Client: My starting design is a 94-residue minibinder against a minor tail protein, or possibly one domain of it. How does it sit?

Target: MGDRTNVGVVMRGSNGQEKLGILWVYSHWGLPGITASIAKALDNAKGRWDDDMYGQRIFVQSIMEAGGMEGSSELGGGLSFNFIADNEHKLWVADFYDQTMYLFPEYSGGLDTPEPLVATSFQNFVTKYLK

Starting design: MSKELKKLAKEVGEKSAERLKPILKEKGVRLEEVNPVHIVTDFEGKYYDVLMKVLRDDPSKLPITVRLEFPLSATKEEIVEALIKQFLKNLDNE

Computed backbone of the complex, before any changes:
């Protein structure tokens, strides 16, 4: 049945401040350690933490690769915007604007986020979880 | 983010923006409309982790950022002074 996992990235408008939604990377079989995979994705993006577009692409690409979504594969997972179709875990969300990782309880995946369970900087997250 | 951290970030951000405004006006750097400062703590709750991000009038340019750590005993004025000092250093090194 898999290990339905979602990792979010806040997507913003051209001015960098207005949140437009959350892009969810869905993995059907999960990630090799959710926090370890996220820490690796953040570390891969580290040269671009100040560059939302490139940083977000590197992060998303790293998460997709960790979930087995390579090349033309029809398997592994997918993307959704502002909704979560299937999930079995609490929800980590990266916001490159404030360079903060947020952990949310499960919810529908929109901008109406619940109170975060954790809010911590990218650097603290990497320091704690990168193996 | 806790209500206390949001209040601290608002106050530090407003003071920092006020101090920077005349300098930034001359250099074509815009402040955030709401608040340039974001504050969280480390996992153990021993330090403030403070980000200040100042956007550019030219959207093709990367923002100028400062991230500093402070003990929880740091005053708002100490945080503001350190942020401004490091920001101006980063601006000069651009």
């Amino acid at each position: 049945m898999g290990d339905r996992t979602n990792v979010g990235v806040v997507m913003r408008g051209s001015n960098g401040q207005e949140k437009l939604g959350i892009l969810w990377v869905y993995s059907h079989w999960g990630l090799p350690g959710i926090t370890a995979s996220i820490a690796k994705a953040l570390d891969n993006a580290k040269g671009r933490w100040d560059d939302d577009m490139y940083g977000q692409r590197i992060f998303v690409q790293s998460i997709m690769e960790a979930g087995g979504m390579e090349g033309s594969s029809e398997l592994g997972g997918g993307l959704s915007f502002n909704f979560i179709a299937d999930n079995e875990h609490k929800l980590w969300v990266a916001d490159f604007y404030d360079q903060t990782m947020y952990l949310f309880p499960e919810y529908s995946g929109g901008l109406d986020t619940p109170e975060p369970l954790v809010a911590t900087s990218f650097q603290n997250f990497v320091t704690k979880y990168l193996k | 983010m806790s209500k206390e951290l949001k209040k601290l970030a608002k106050e530090v951000g407003e003071k920092s923006a006020e101090r920077l405004k005349p300098i930034l006006k001359e250099k074509g750097v815009r402040l955030e409309e709401v608040n340039p400062v974001h504050i969280v703590t480390d996992f153990e709750g021993k330090y403030y982790d403070v980000l200040m991000k100042v956007l550019r009038d030219d959207p093709s340019k990367l923002p100028i950022t400062v991230r500093l750590e402070f003990p929880l005993s740091a005053t708002k004025e100490e945080i503001v002074e350190a942020l401004i000092k490091q920001f101006l250093k980063n601006l000069d090194n651009e």

Consultant: It presents three strands and their loops. The binder's His38, Leu51 and Lys53 meet the target's stretch from Phe96 to Thr100, while its Val40, Phe43 and Asp49 meet the strand and helix from Ala119 to Tyr129. Binder Leu62 and Thr65 reach target Asp51 and Asp50. All structures and binding effects here are computed, and only experiments could confirm them.

Client: What does F43N do to the binder?

Consultant: This mutant ranks far worse, so the start remains the parent sequence. Phe43 rests its ring against the target's Thr120, Asn124, Lys128 and Tyr129. With asparagine there is no reliable pose, probably because a small polar amide cannot cover that patch.

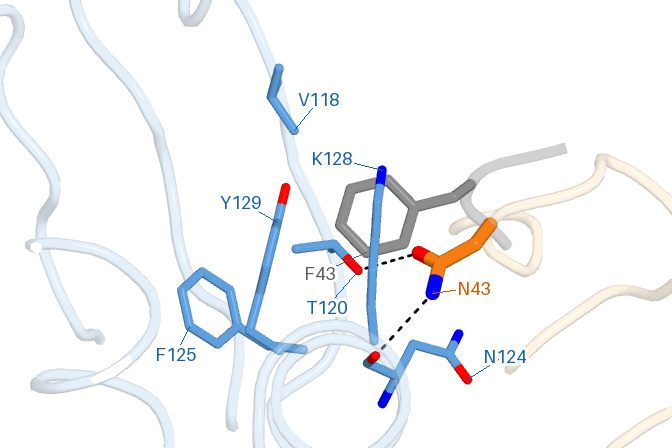
F43N near target Thr120, Asn124, Lys128 and Tyr129, with the old side chain gray, the new one orange and target residues blue. The close-ups each come from a single predicted structure, whose polar contacts are dashed; only those that persist from model to model count as bonds in the text.

Client: How about P36L?

Consultant: It is predicted to bind more tightly and becomes the parent sequence. Pro36, in the first strand, has no lasting target contact, whereas leucine lies against the target's Tyr97 and Asp98. That added packing seems to outweigh a lost hydrogen bond from binder Arg67 to the backbone of target Gln99.

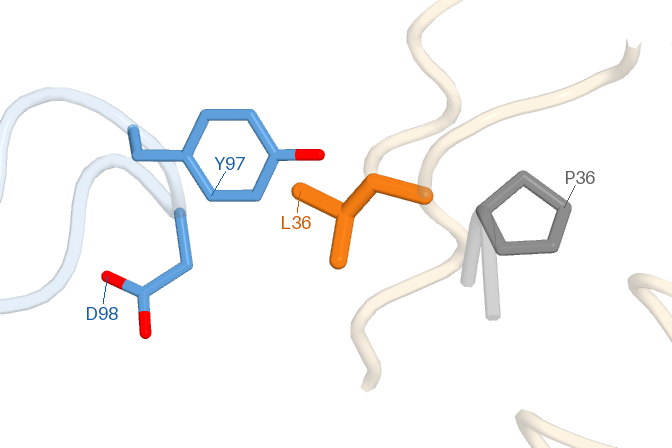
P36L beside target Tyr97 and Asp98.

Client: And E33R+R67K+E69Q?

Consultant: The trio ranks better and is carried forward. Arg33 gains a hydrogen bond to target Gln17, and binder Asn35 now bonds to target Gln17 and Tyr97. In the third strand, Lys67 keeps the salt bridge to target Asp50 and hydrogen bond to Gln99 that arginine makes in the parent sequence, and adds packing on Gln99. Gln69 gives up a marginal contact. The credit can't be divided from this mutant alone.

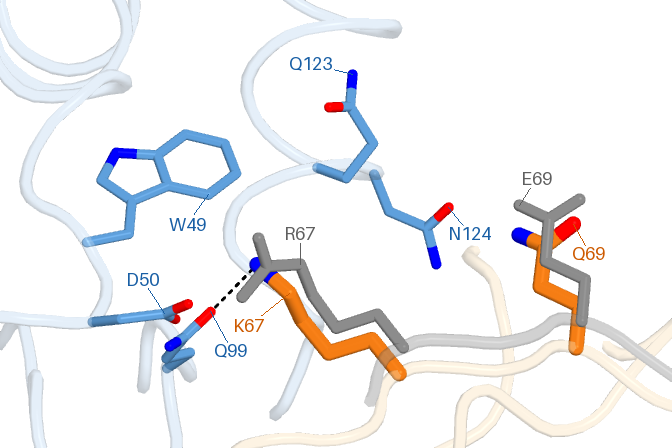
R67K+E69Q with target Trp49, Asp50, Gln99, Gln123 and Asn124.

Client: What happens with R33Y+L51M?

Consultant: The prediction is weaker binding, so neither replacement stays. Met51, in the second strand, touches target Asp98 as well as leucine's partner Gln99. But Tyr33 loses the bond to target Gln17, and binder Asn35 loses its hold on Gln17 and Tyr97. Those losses may outweigh the extra packing.

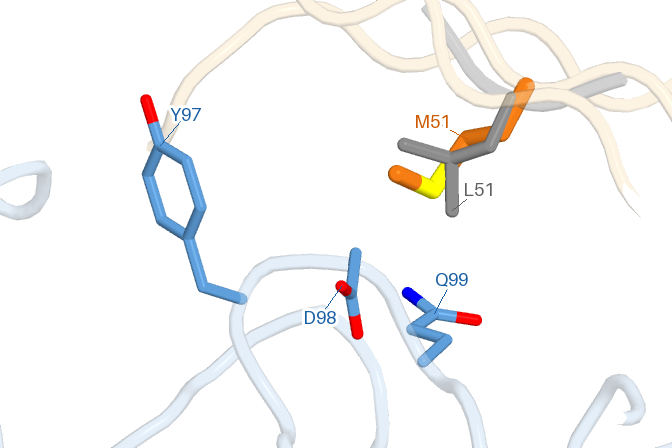
L51M beside target Tyr97, Asp98 and Gln99.

Client: And R33Q+H38N?

Consultant: This pair ranks worse and is dropped. Asn38 preserves histidine's packing on target Asp98 and hydrogen bond to Thr100. Gln33 misses target Gln17, and binder Asn35 again loses its hydrogen bonds. Arg33 may support that network, though neither mutant changes it alone.

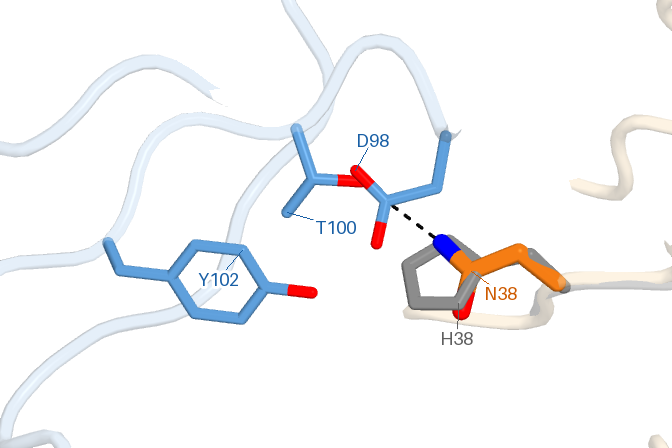
H38N with target Asp98, Thr100 and Tyr102.

Client: What about V40I+L51I?

Consultant: It ranks far worse, and the parent sequence stands. Val40 fits against target Ala119, Thr120 and Ser121, and Leu51 against Gln99, but the mutant has no dependable pose. Isoleucine adds a carbon at one site and moves a branch at the other, and either could upset a close fit.

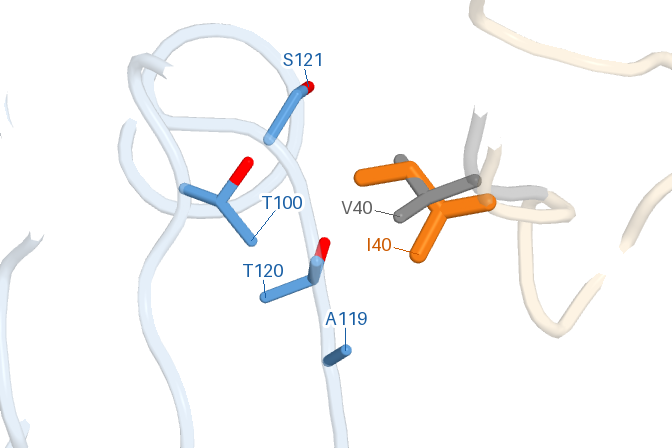
V40I near target Thr100, Ala119, Thr120 and Ser121.

Client: How does L31R+N35T fare?

Consultant: Tighter binding is predicted, making this the new parent sequence. Loop position 31 makes no steady target contact with either residue. Thr35 gives up asparagine's hydrogen bond to target Gln17 but still leans on it, and bonds to Tyr97 through both side chain and backbone. Threonine suits strands, which may help, although the replacements aren't separated. Binder Lys53 meanwhile loses its links to target Asp52 and the Tyr97 backbone.

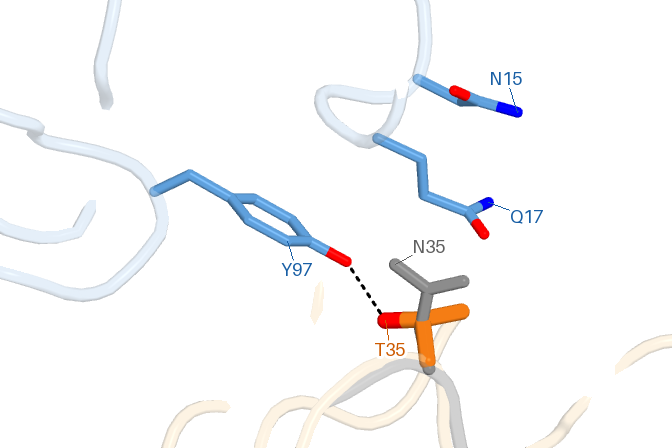
N35T with target Asn15, Gln17 and Tyr97.

Client: What if K67R restores the arginine?

Consultant: That ranks worse, so lysine stays. Arginine keeps the hydrogen bond to target Gln99 but loses the packing there and the salt bridge to Asp50, and new bonds from binder Thr35 and Lys53 don't compensate. Arginine does make that bridge in an earlier design, so lysine's advantage probably lies in its fit to these surroundings.

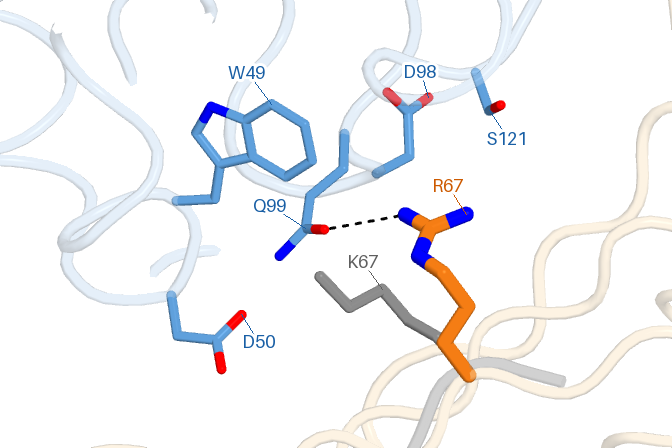
K67R among target Trp49, Asp50, Asp98, Gln99 and Ser121.

Client: And E18K?

Consultant: It ranks about the same and isn't adopted. The position is in the binder's first helix, where neither charge engages the target.

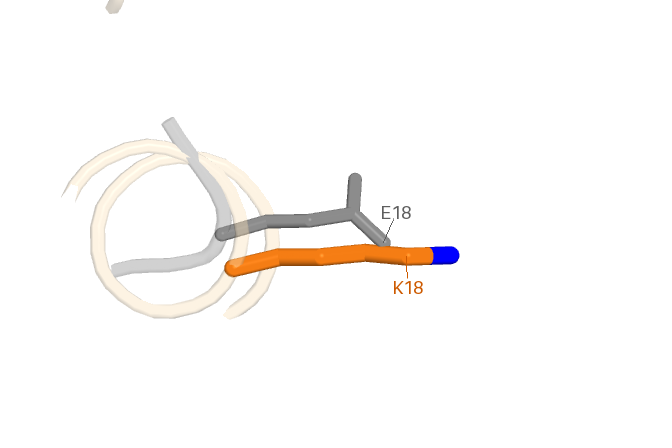
E18K, with no target residue close enough to draw.

Client: What does M1S+H38Q+L62Y do?

Consultant: This mutant is predicted to bind far more weakly and is set aside. Ser1 loses only a glancing contact. Gln38 hydrogen-bonds to target Asp98 and Tyr102 as well as Thr100, and Tyr62 adds a bond to target Asp51 while keeping leucine's packing. The contacts don't explain the drop, and more hydrogen bonds evidently don't guarantee a better rank.

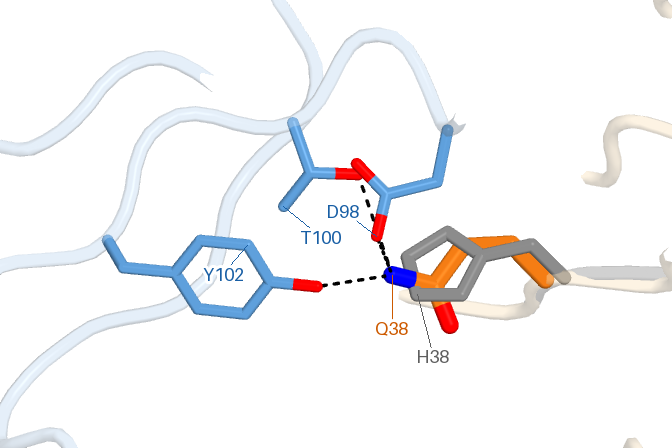
H38Q with target Asp98, Thr100 and Tyr102.

Client: And H38K by itself?

Consultant: It ranks worse, so His38 stays. Lysine forms a salt bridge with target Asp98 and bonds to Tyr102, but only packs against Thr100, where histidine makes a hydrogen bond. A compact ring may suit this spot better than a long, flexible chain.

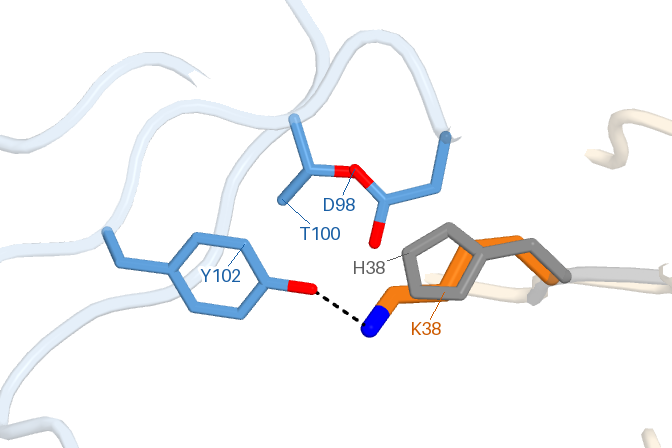
H38K beside target Asp98, Thr100 and Tyr102.

Client: What about H38E+T41Y?

Consultant: The pair ranks far worse and is discarded, with no trustworthy pose. Glutamate would put a negative charge by target Asp98, and tyrosine would add bulk where Thr41 only grazes target Ala119, Thr120 and Asn124. Either could be responsible.

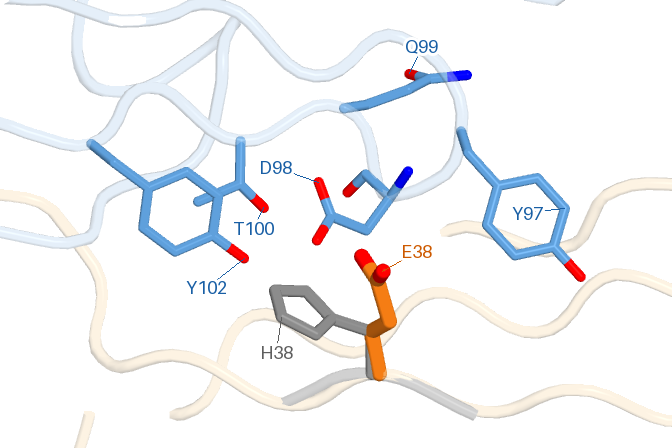
H38E laid onto the parent sequence's pose, near target Tyr97, Asp98, Gln99, Thr100 and Tyr102.

Client: How about L72K?

Consultant: Predicted binding is essentially unchanged, and the parent sequence keeps leucine. Neither residue at this loop position makes lasting contact with the target.

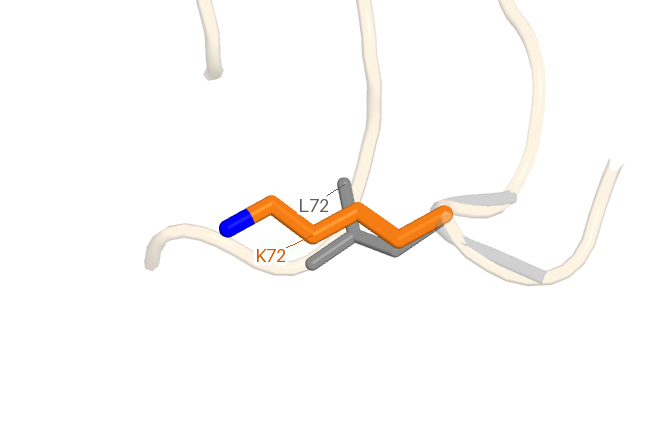
L72K, with no target residue near enough to show.

Client: And T65K?

Consultant: It ranks far worse and isn't kept. Thr65, in the third strand, sits against target Asp50. Lysine might seem a natural partner for that acid, yet no convincing pose emerges. It may be too long, or crowd binder Lys67, which already pairs with Asp50.

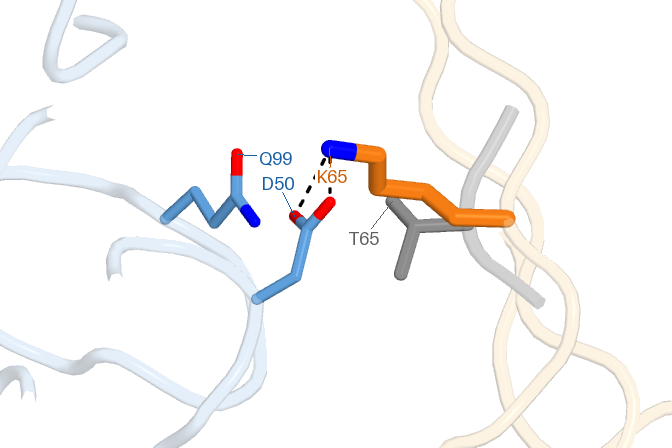
T65K near target Asp50 and Gln99.

Client: What does H38Y do?

Consultant: Far weaker binding is predicted, so histidine again stays. With tyrosine the model cannot place the binder reliably. The larger ring probably doesn't fit where histidine meets target Asp98 and Thr100.

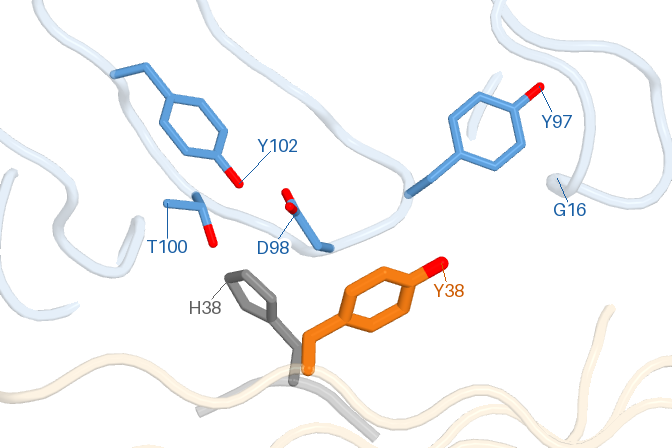
H38Y with target Gly16, Tyr97, Asp98, Thr100 and Tyr102.

Client: And E32D?

Consultant: This one ranks better and becomes the parent sequence. In this background neither acid holds a steady target contact, so the contacts offer no explanation. The shorter side chain might influence the loop leading into the first strand.

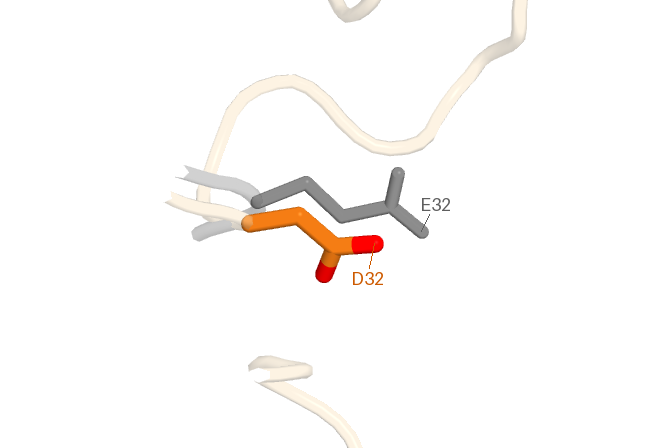
E32D, with no target residue within drawing range.

Client: How does S2A+D49P+L62F come out?

Consultant: It ranks far worse, lacks a credible pose and is dropped. Ser2 has no regular target contact, and Leu62 lies against target Asp51. Asp49 hydrogen-bonds to target Ser121 and Asn124, which proline cannot do, and proline could also distort the second strand. That makes D49P my main suspect, though it isn't isolated.

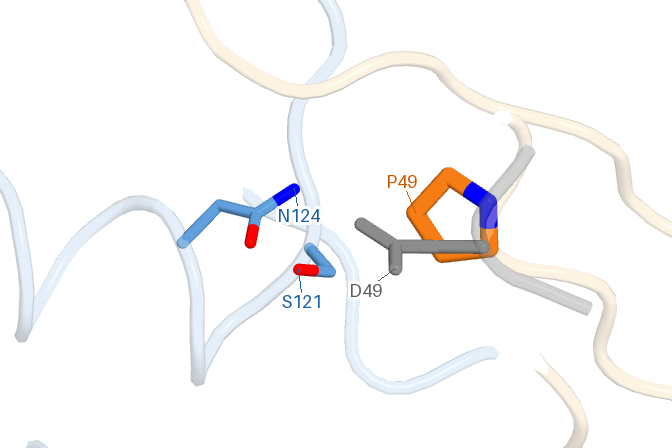
D49P beside target Ser121 and Asn124.

Client: And F43M+L55A?

Consultant: The mutant is predicted to bind more weakly, leaving the parent sequence in place. Met43 still touches target Thr120, Lys128 and Tyr129 but misses Asn124, and Ala55 loses a faint contact with target Asn15. Methionine may only partly substitute for the ring, although either replacement could contribute.

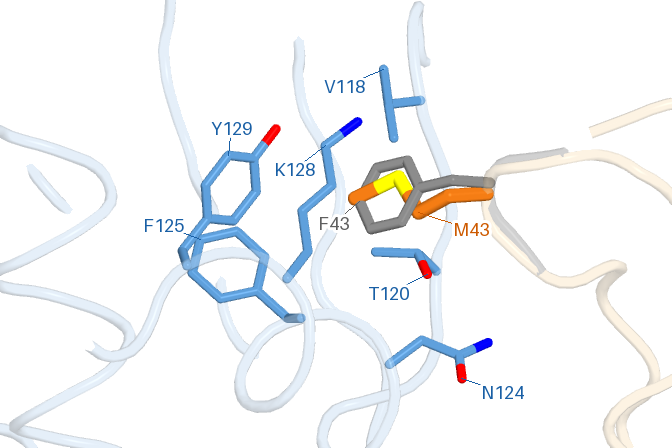
F43M near target Thr120, Asn124, Lys128 and Tyr129.

Client: Which design is best overall?

Consultant: The one carrying L31R+E32D+E33R+N35T+P36L+R67K+E69Q. It ranks far better than the start, and its interface is predicted with confidence.

Final design: MSKELKKLAKEVGEKSAERLKPILKEKGVRRDRVTLVHIVTDFEGKYYDVLMKVLRDDPSKLPITVKLQFPLSATKEEIVEALIKQFLKNLDNE

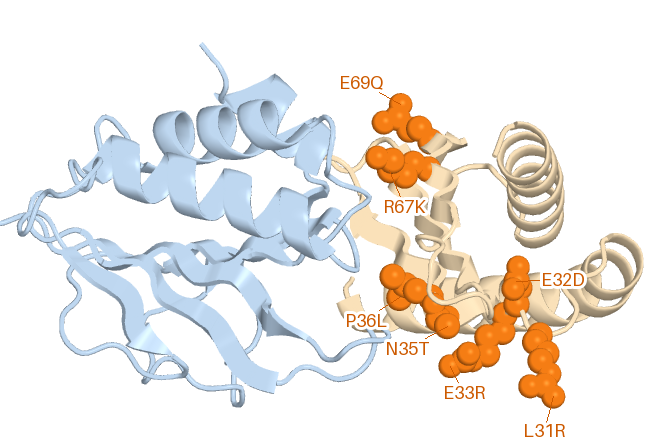
The whole final complex, with the target pale blue, the binder pale orange and side chains that differ from the start as orange spheres.

Client: So what does this target want from a binder?

Consultant: The predictions favor close packing with a few well-placed polar groups. Around target Tyr97 to Thr100, they favor binder Thr35 bonding to Tyr97, hydrophobic Leu36 against Tyr97 and Asp98, and compact His38 bonding to Thr100, with Leu51 and Lys53 packing alongside. From target Ala119 to Tyr129, they favor small Val40, aromatic Phe43 and a hydrogen-bonding Asp49. At target Asp50 and Asp51, the best design uses short Thr65, positive Lys67 and nonpolar Leu62. Binder Asp32 and Arg33 are worth keeping, though neither holds a steady contact in the final model.

The predictions argue against asparagine at binder position 43, lysine or tyrosine at 38, lysine at 65 and a return to arginine at 67. Proline at 49, glutamate at 38 and isoleucine at 40 or 51 are suspect, but appear only in combinations. Adding charge or hydrogen bonds is no sure gain here, and fit seems to matter more.